# Interface edits in a minibinder for a Crinkler effector domain

The target is a Crinkler effector protein N-terminal domain-containing protein from Mucoromycota.

Target sequence: MFHSSPMDIDLKIFCLVEGEPISMAFSVKVSSADTDDDLKKVIKAEKSPRFDDIAADELKLWRVSIPYIPTNRDITVSLDSLDIKEQLDPISVIADVFQESPAKRAIHIMGSAASIR

Starting binder sequence: SELEIYYEAALEYIEYLENYVHDLAAELKQKAGGNDKAYAAVVALKRDVVISIGHIEDVIEEGGPKEAIEGYLNAIYKLIEKLLEIKKELDQ

The two are predicted to dock like this:
């Protein structure tokens, strides 16, 4: 009974929008078969209504590893402050990004609005 | 076994709670509008429910005791009470 469909599994991914404090971290549920562009749509939906005026494809997503602990929740994180980050390829699938289970007690994805600046 | 029956019931129940909280939080984020404090509180409470559900799933995977699961359920109930308090404030 624990063998799920070999094609799809659900993953819970913790996300943070760049410029927001860690206390604003949120979770999304995605299928391992979803693309990174599908993840943008899910993130936009989770941030509704705040992101209603932003097209999903304006979001850029980065694989990150930010500890989620009680003492850091007021810290605002910028992408420039992270030593280790990898921008997601829009055509890759979530299974390629998270080949192992997402780390416990961490933020896994950081999103930014498409920056013209 | 009785424990396996309990785990199966707990998994169904936390799926229900996760869906309930997802829908409630979505409603409250809409009602909050530009009220940044209320919006942030709803985001944090929903996230903390999801975290507690994850702990319940971890306990089940490891074969852990009912008492640990019930502790996390009590934490979830308190978080939901706070969401409902925000709902009352926003409905005024």
């Amino acid at each position: 009974m624990f063998h799920s469909s070999p094609m799809d599994i659900d993953l819970k991914i913790f996300c943070l929008v760049e410029g927001e404090p860690i206390s604003m971290a949120f979770s999304v549920k995605v299928s391992s078969a979803d693309t990174d562009d599908d993840l943008k749509k899910v993130i936009k939906a989770e941030k509704s209504p705040r992101f209603d005026d932003i097209a999903a494809d304006e979001l850029k997503l980065w694989r990150v590893s930010i500890p989620y602990i009680p003492t850091n929740r007021d810290i605002t994180v910028s992408l420039d402050s992270l030593d280790i980050k990898e921008q997601l390829d829009p055509i890759s699938v979530i299974a390629d990004v998270f080949q192992e289970s997402p780390a416990k007690r961490a933020i896994h994805i950081m999103g930014s609005a498409a920056s013209i600046r | 076994s009785e424990l396996e029956i309990y785990y199966e019931a707990a998994l169904e129940y936390i799926e229900y709670l996760e869906n309930y909280v997802h829908d409630l939080a979505a409603e409250l984020k809409q009602k909050a509008g530009g009220n940044d404090k209320a919006y942030a509180a709803v985001v944090a409470l929903k996230r903390d429910v999801v975290i507690s559900i994850g702990h319940i799933e971890d306990v089940i995977e490891e074969g852990g005791p009912k008492e640990a699961i019930e502790g996390y359920l009590n934490a979830i109930y308190k978080l939901i009470e706070k969401l409902l308090e925000i709902k009352k404030e926003l409905d005024q």

Every structure and binding outcome reported here is a computational prediction, not an experimental measurement.

## 1. Variant Q30I, Y39Q, R47Q

In helix 1 of the binder, Gln30 hydrogen-bonds to target Ser48 and lies against Pro49. In helix 2, Tyr39 contacts target Met24, Arg50 and the Lys47 backbone, while Arg47 covers target Phe14, Ala25 and Tyr68 and makes hydrogen bonds there.

The variant is strongly disfavored by the calculation and has no reliable pose. Losing the Gln30 amide and the Tyr39 ring together may loosen one end of the interface, but the edits cannot be separated.

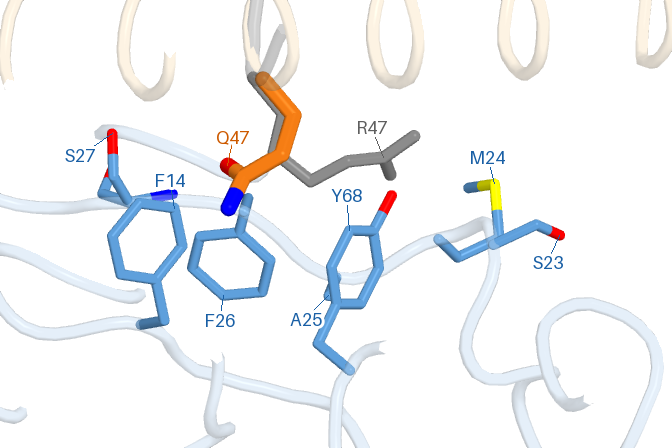
R47Q overlaid on the parent pose near target Phe14, Ala25 and Tyr68, with the old side chain gray, the new one orange and target residues blue. These views use one predicted model apiece and draw its polar contacts as dashes; the text counts only contacts that most of the models share.

## 2. Variant K29D, A44E, R47A

Binder Lys29, in helix 1, forms a salt bridge and a backbone hydrogen bond with target Glu46. Ala44, in helix 2, grazes target Ser23, and Arg47 covers the patch around target Phe14.

These edits are predicted to be severely damaging, and no dependable complex emerges. Asp29 would face a like charge, and Ala47 is probably too small to cover the patch.

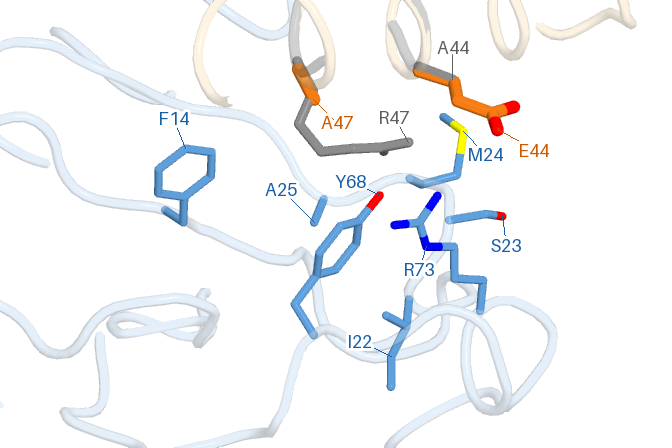
R47A and A44E overlaid on the parent pose near target Phe14, Ser23 and Tyr68.

## 3. Variant Y39M, A40I

Binder Tyr39 rests against target Met24 and Arg50 and hydrogen-bonds to the Lys47 backbone. Its neighbor Ala40 only brushes target Met24.

The pair is expected to hurt binding greatly, leaving the pose uncertain. Methionine has neither ring nor hydroxyl, and the branched Ile40 could add crowding.

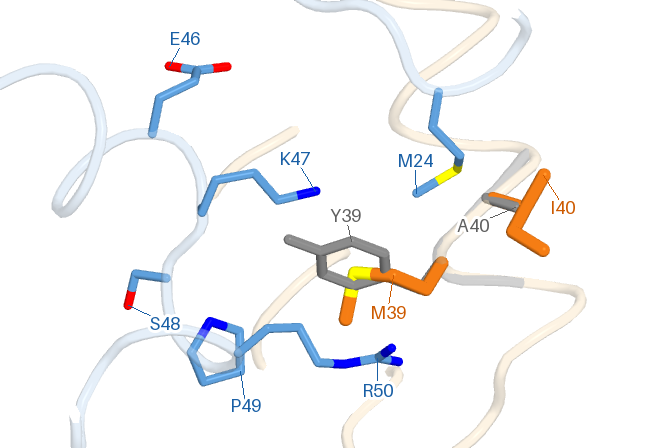
Y39M and A40I overlaid on the parent pose near target Met24, Lys47 and Arg50.

## 4. Variant K29P, D58Y

Both binder positions form salt bridges, Lys29 with target Glu46 and Asp58, in helix 2, with target Lys104.

Binding is predicted to weaken sharply, with no trustworthy placement of the binder. Neither replacement can keep its charge pair, and proline may also distort helix 1.

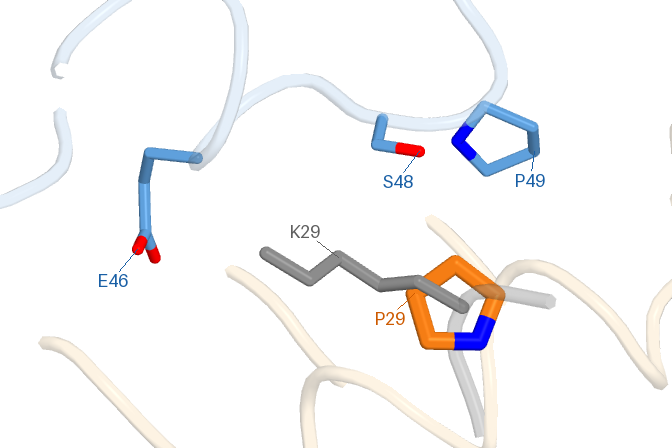
K29P overlaid on the parent pose near target Glu46, Ser48 and Pro49.

## 5. Variant E2P, A44H

Binder Glu2, at the start of helix 1, has no stable target contact. Ala44 just reaches target Ser23.

The variant is favored by the calculation and becomes the parent sequence. His44 lies against target Ser23 and hydrogen-bonds to its backbone, and binder Ala40 now contacts target Met24. Pro2 stays clear of the target. Histidine plausibly spans a gap that alanine leaves open, although neither edit is tested alone.

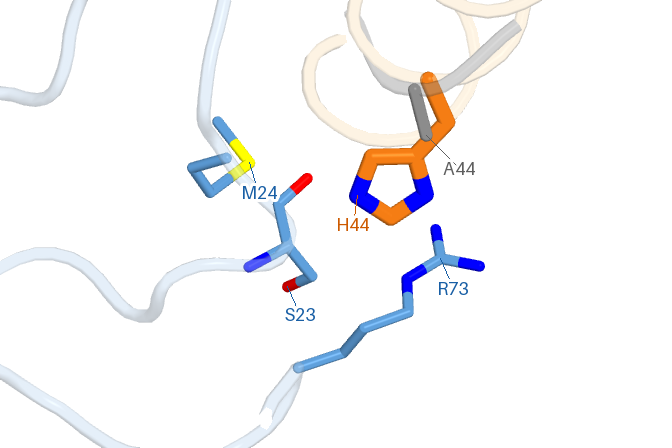
A44H with target Ser23, Met24 and Arg73.

## 6. Variant K29I, V50P, E57L

Binder Lys29 pairs with target Glu46. In helix 2, Val50 skims target Lys12, Phe14 and Ser27, and Glu57 forms a salt bridge with Lys12.

The combination is expected to hurt badly and yields no credible pose. Nonpolar side chains replace both charges, and a mid-helix proline probably disrupts the main binding helix.

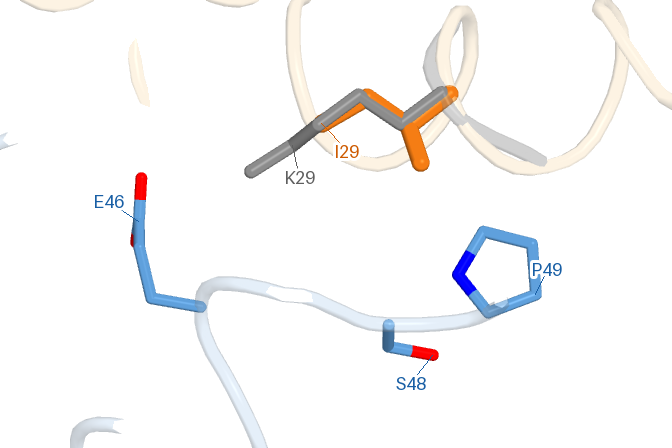
K29I overlaid on the parent pose near target Glu46, Ser48 and Pro49.

## 7. Variant R47L, H55F, E81D

Binder Arg47 contacts target Phe14, Ala25 and Tyr68 and hydrogen-bonds to Tyr68 and the Ser23 and Ala25 backbones, but it lies near the like-charged target Arg73. His55 in helix 2 and Glu81 in helix 3 have no lasting target contacts.

This set is predicted to be advantageous, and all three edits join the parent sequence. Leu47 nestles against target Phe14, Ser23, Ala25 and Tyr68, Phe55 lies along target Arg105, and Asp81 remains off the interface. Binder Asp48 and Asp58 gain salt bridges with target Arg73 and Arg105, respectively, and His44 gains a hydrogen bond to target Ser23. Binder Ala40 loses its contact with target Met24, as does Ile51 with target Phe14.

The hydrogen bonds of Arg47 thus appear dispensable. Leucine may suit this largely nonpolar patch while relieving repulsion from target Arg73, though the gain could also come from Phe55.

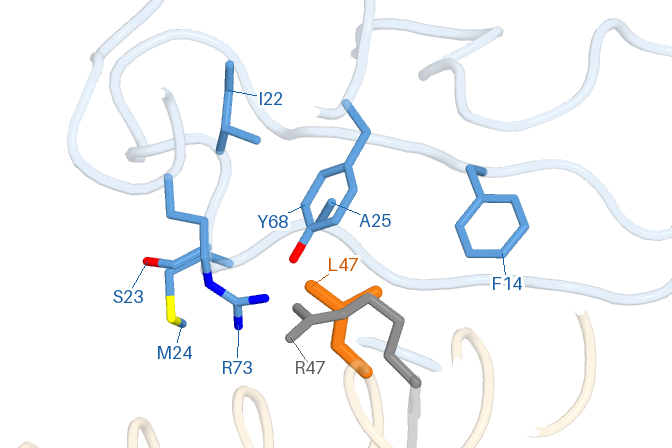
R47L with target Phe14, Ser23, Ala25, Tyr68 and Arg73.

## 8. Variant H22E, Q30E

In binder helix 1, His22 is at the fringe of target Glu46, and Gln30 engages target Ser48 and Pro49.

The edits are predicted to weaken binding. Glu22 brings a negative charge close to target Glu46, while Glu30 loses the Ser48 hydrogen bond and only grazes Pro49. Both the repulsion and the lost bond probably contribute.

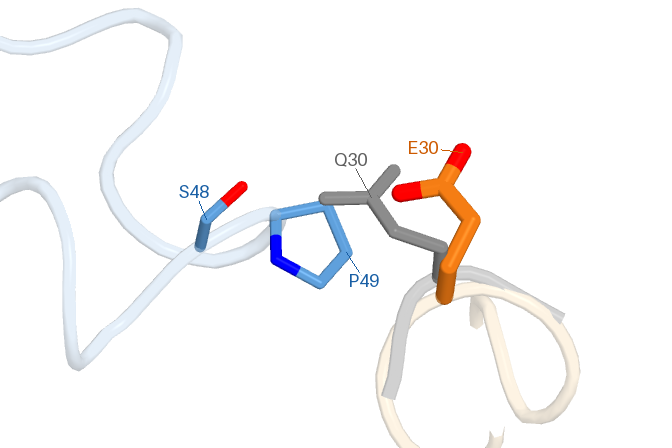
Q30E with target Ser48 and Pro49.

## 9. Variant Y39W, I51R, E57Q

Binder Tyr39 contacts target Met24, Lys47 and Arg50, and Ile51 leans on target Tyr68. In the current parent sequence, Glu57 is only marginally in contact with target Lys12.

The variant is heavily disfavored by the calculation, which finds no convincing pose. Tryptophan may not fit the tyrosine site, and Arg51 would put a positive charge on a nonpolar contact near basic target residues.

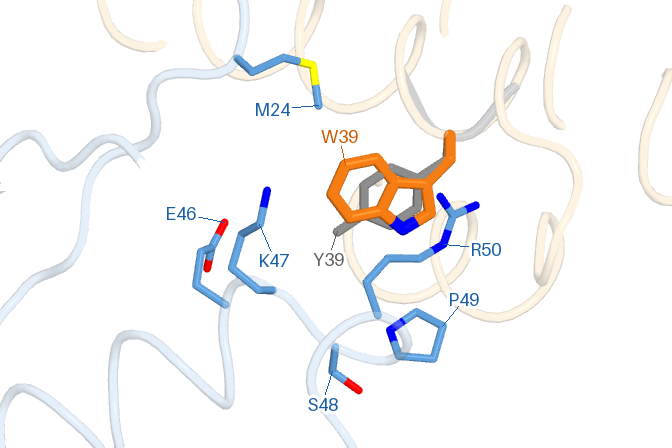
Y39W overlaid on the parent pose near target Met24, Lys47 and Arg50.

## 10. Variant E18K, Y39F

Glu18, in binder helix 1, forms salt bridges with target Lys12 and Lys29. Binder Tyr39 hydrogen-bonds to the target Lys47 backbone.

A large loss of binding is predicted, and the pose is unresolved. Phenylalanine keeps the ring but lacks the hydroxyl. Lys18 would face two target lysines, however, so the charge reversal alone might explain the result.

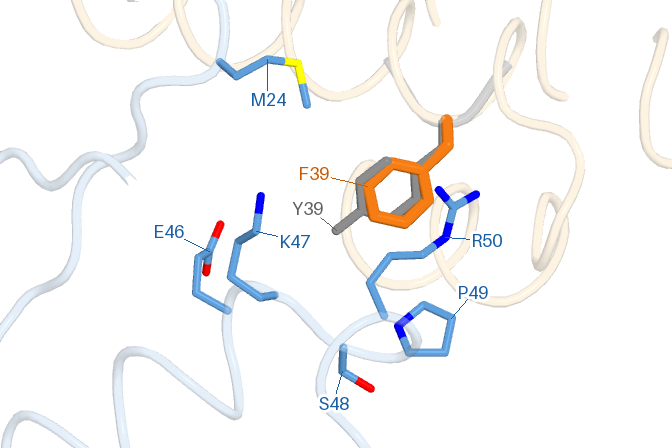
Y39F overlaid on the parent pose near target Met24, Lys47 and Arg50.

## 11. Variant V43W, F55D

In binder helix 2, Val43 sits against target Met24 and Phe55 against target Arg105.

The pair is predicted to be very damaging. Trp43 reaches target Met24, Phe26, Glu46 and Lys47, Asp55 forms a salt bridge with target Arg105, and Asp48 gains a hydrogen bond to target Tyr68. However, binder Lys29, Gln30 and Tyr39 lose their hydrogen bonds to target Glu46, Ser48 and Lys47, respectively. The bulky indole may wedge this region apart, at a cost that the added contacts do not repay.

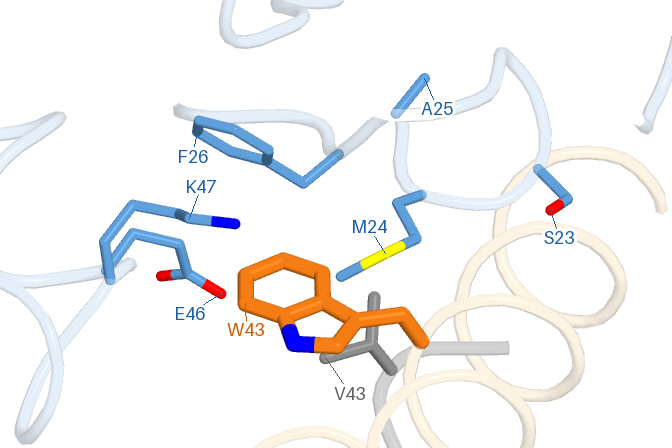
V43W with target Met24, Phe26, Glu46 and Lys47.

## 12. Variant N19Q, G54Y, F55E

Binder Asn19, in helix 1, lightly touches target Lys29. Gly54, in helix 2, is just within reach of target Arg105, against which Phe55 rests.

The variant is expected to hurt binding. Gln19 has no stable contact, and Tyr54 lies against target Lys104. Glu55 forms a salt bridge with target Arg105, but binder Asp58 loses its own bridge to that residue. An acid at position 55 may simply compete for the arginine while giving up the aromatic contact.

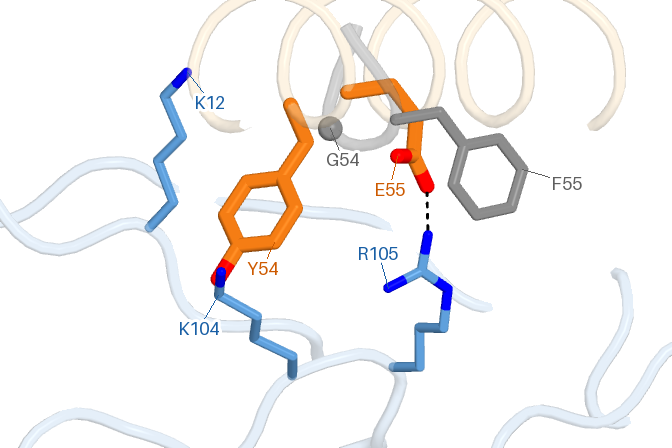
G54Y and F55E with target Lys12, Lys104 and Arg105.

## 13. Variant E18N, G33L

Binder Glu18 pairs with target Lys12 and Lys29. Gly33, in the loop after helix 1, hydrogen-bonds through its backbone to target Arg50.

The edits are predicted to weaken binding drastically, and the binder cannot be placed with confidence. Asparagine lacks the charge that attracts the lysines, and leucine may not adopt the loop geometry open to glycine.

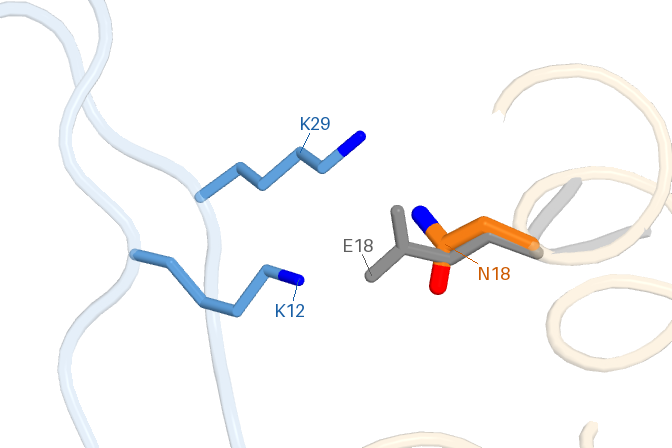
E18N overlaid on the parent pose near target Lys12 and Lys29.

## 14. Variant D36S, D58S

Two aspartates in binder helix 2 form salt bridges, Asp36 with target Arg50 and Asp58 with target Lys104 and Arg105.

Replacing them is strongly disfavored by the calculation and gives no reliable complex. Serine is short and neutral, so charge pairing would probably be lost at both ends of the interface.

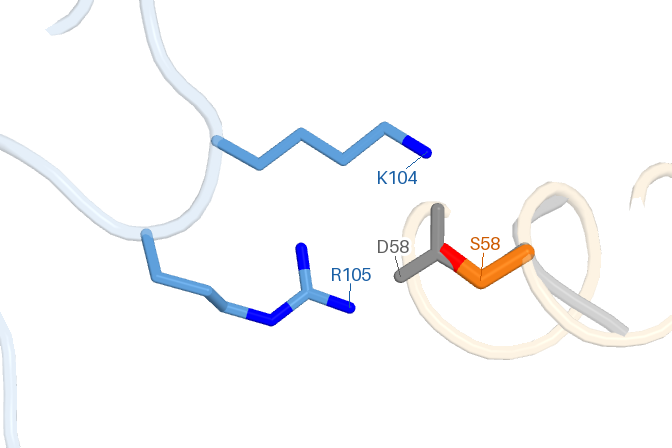
D58S overlaid on the parent pose near target Lys104 and Arg105.

## 15. Variant K29Q, Y39R, L47M

Binder Lys29 pairs with target Glu46, Tyr39 lies between target Met24 and Arg50, and Leu47 covers the patch around target Phe14.

The combination is expected to hurt severely, and its pose is uncertain. Gln29 cannot form the salt bridge, and Arg39 would approach the like-charged target Arg50. These changes may mask any effect of the conservative L47M edit.

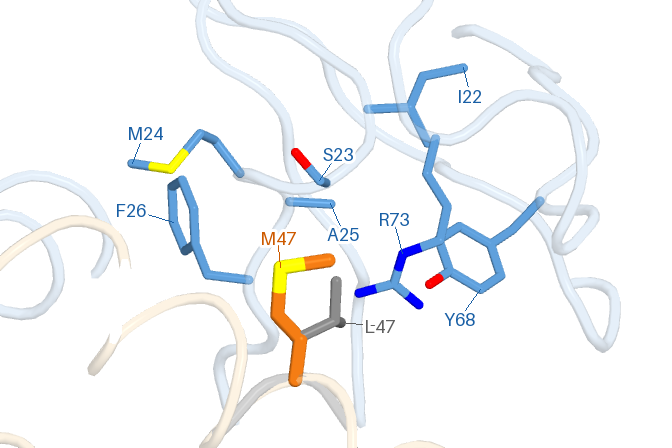
L47M overlaid on the parent pose near target Ser23, Ala25 and Tyr68.

## 16. Variant K29Q, D48E, V50L

Binder Lys29 and Asp48 form salt bridges with target Glu46 and Arg73, respectively, and Val50 now rests on target Phe14.

The variant is predicted to be highly damaging, with no dependable pose. D48E and V50L preserve side-chain chemistry, so losing the Lys29 charge is a plausible cause, although the longer side chains could also fit poorly.

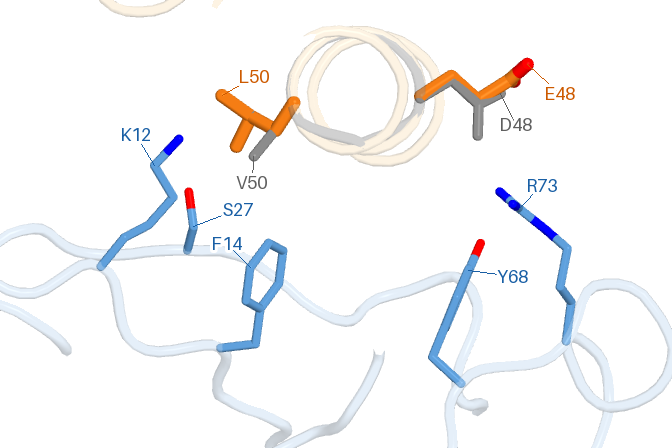
D48E and V50L overlaid on the parent pose near target Phe14, Tyr68 and Arg73.

## Final design and target preferences

The best design is variant 7, which carries E2P, A44H, R47L, H55F and E81D. It has a confidently modelled interface and is predicted to bind far better than the starting sequence.

Final binder sequence: SPLEIYYEAALEYIEYLENYVHDLAAELKQKAGGNDKAYAAVVHLKLDVVISIGFIEDVIEEGGPKEAIEGYLNAIYKLIDKLLEIKKELDQ

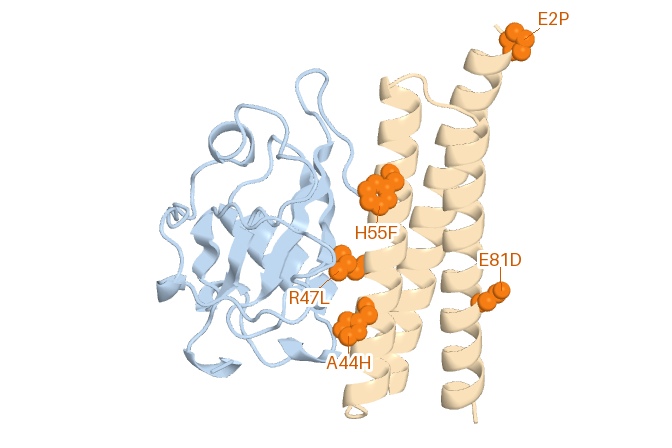
The final complex, with the target pale blue, the binder pale orange and side chains that differ from the start as orange spheres.

The predictions favor a nonpolar center on binder helix 2. Leu47, Val50 and Ile51 cover target Phe14, Ala25 and Tyr68, and a compact Val43 meets target Met24. Beside them, His44 hydrogen-bonds to target Ser23 and the Phe55 ring lies along target Arg105.

Around this center, they favor complementary charges. Binder Glu18 faces target Lys12 and Lys29, Asp36 faces target Arg50, and Asp48 faces target Arg73. Binder Asp58 pairs with target Lys104 and Arg105, and Glu61 also pairs with that lysine. Target Glu46 takes two binder lysines, Lys29 and Lys46. Binder Gln30, Gly33 and Tyr39 add hydrogen bonds along target residues 47 to 50. Every variant that replaces binder Lys29 or Tyr39 loses a reliable pose, which argues for keeping both.

The predictions disfavor removing or reversing the paired charges, adding acids near target Glu46, and placing a bulky residue at binder position 43, an acid at 55 or proline at helical positions that face the target. Because every variant combines edits, these position-level preferences remain inferences.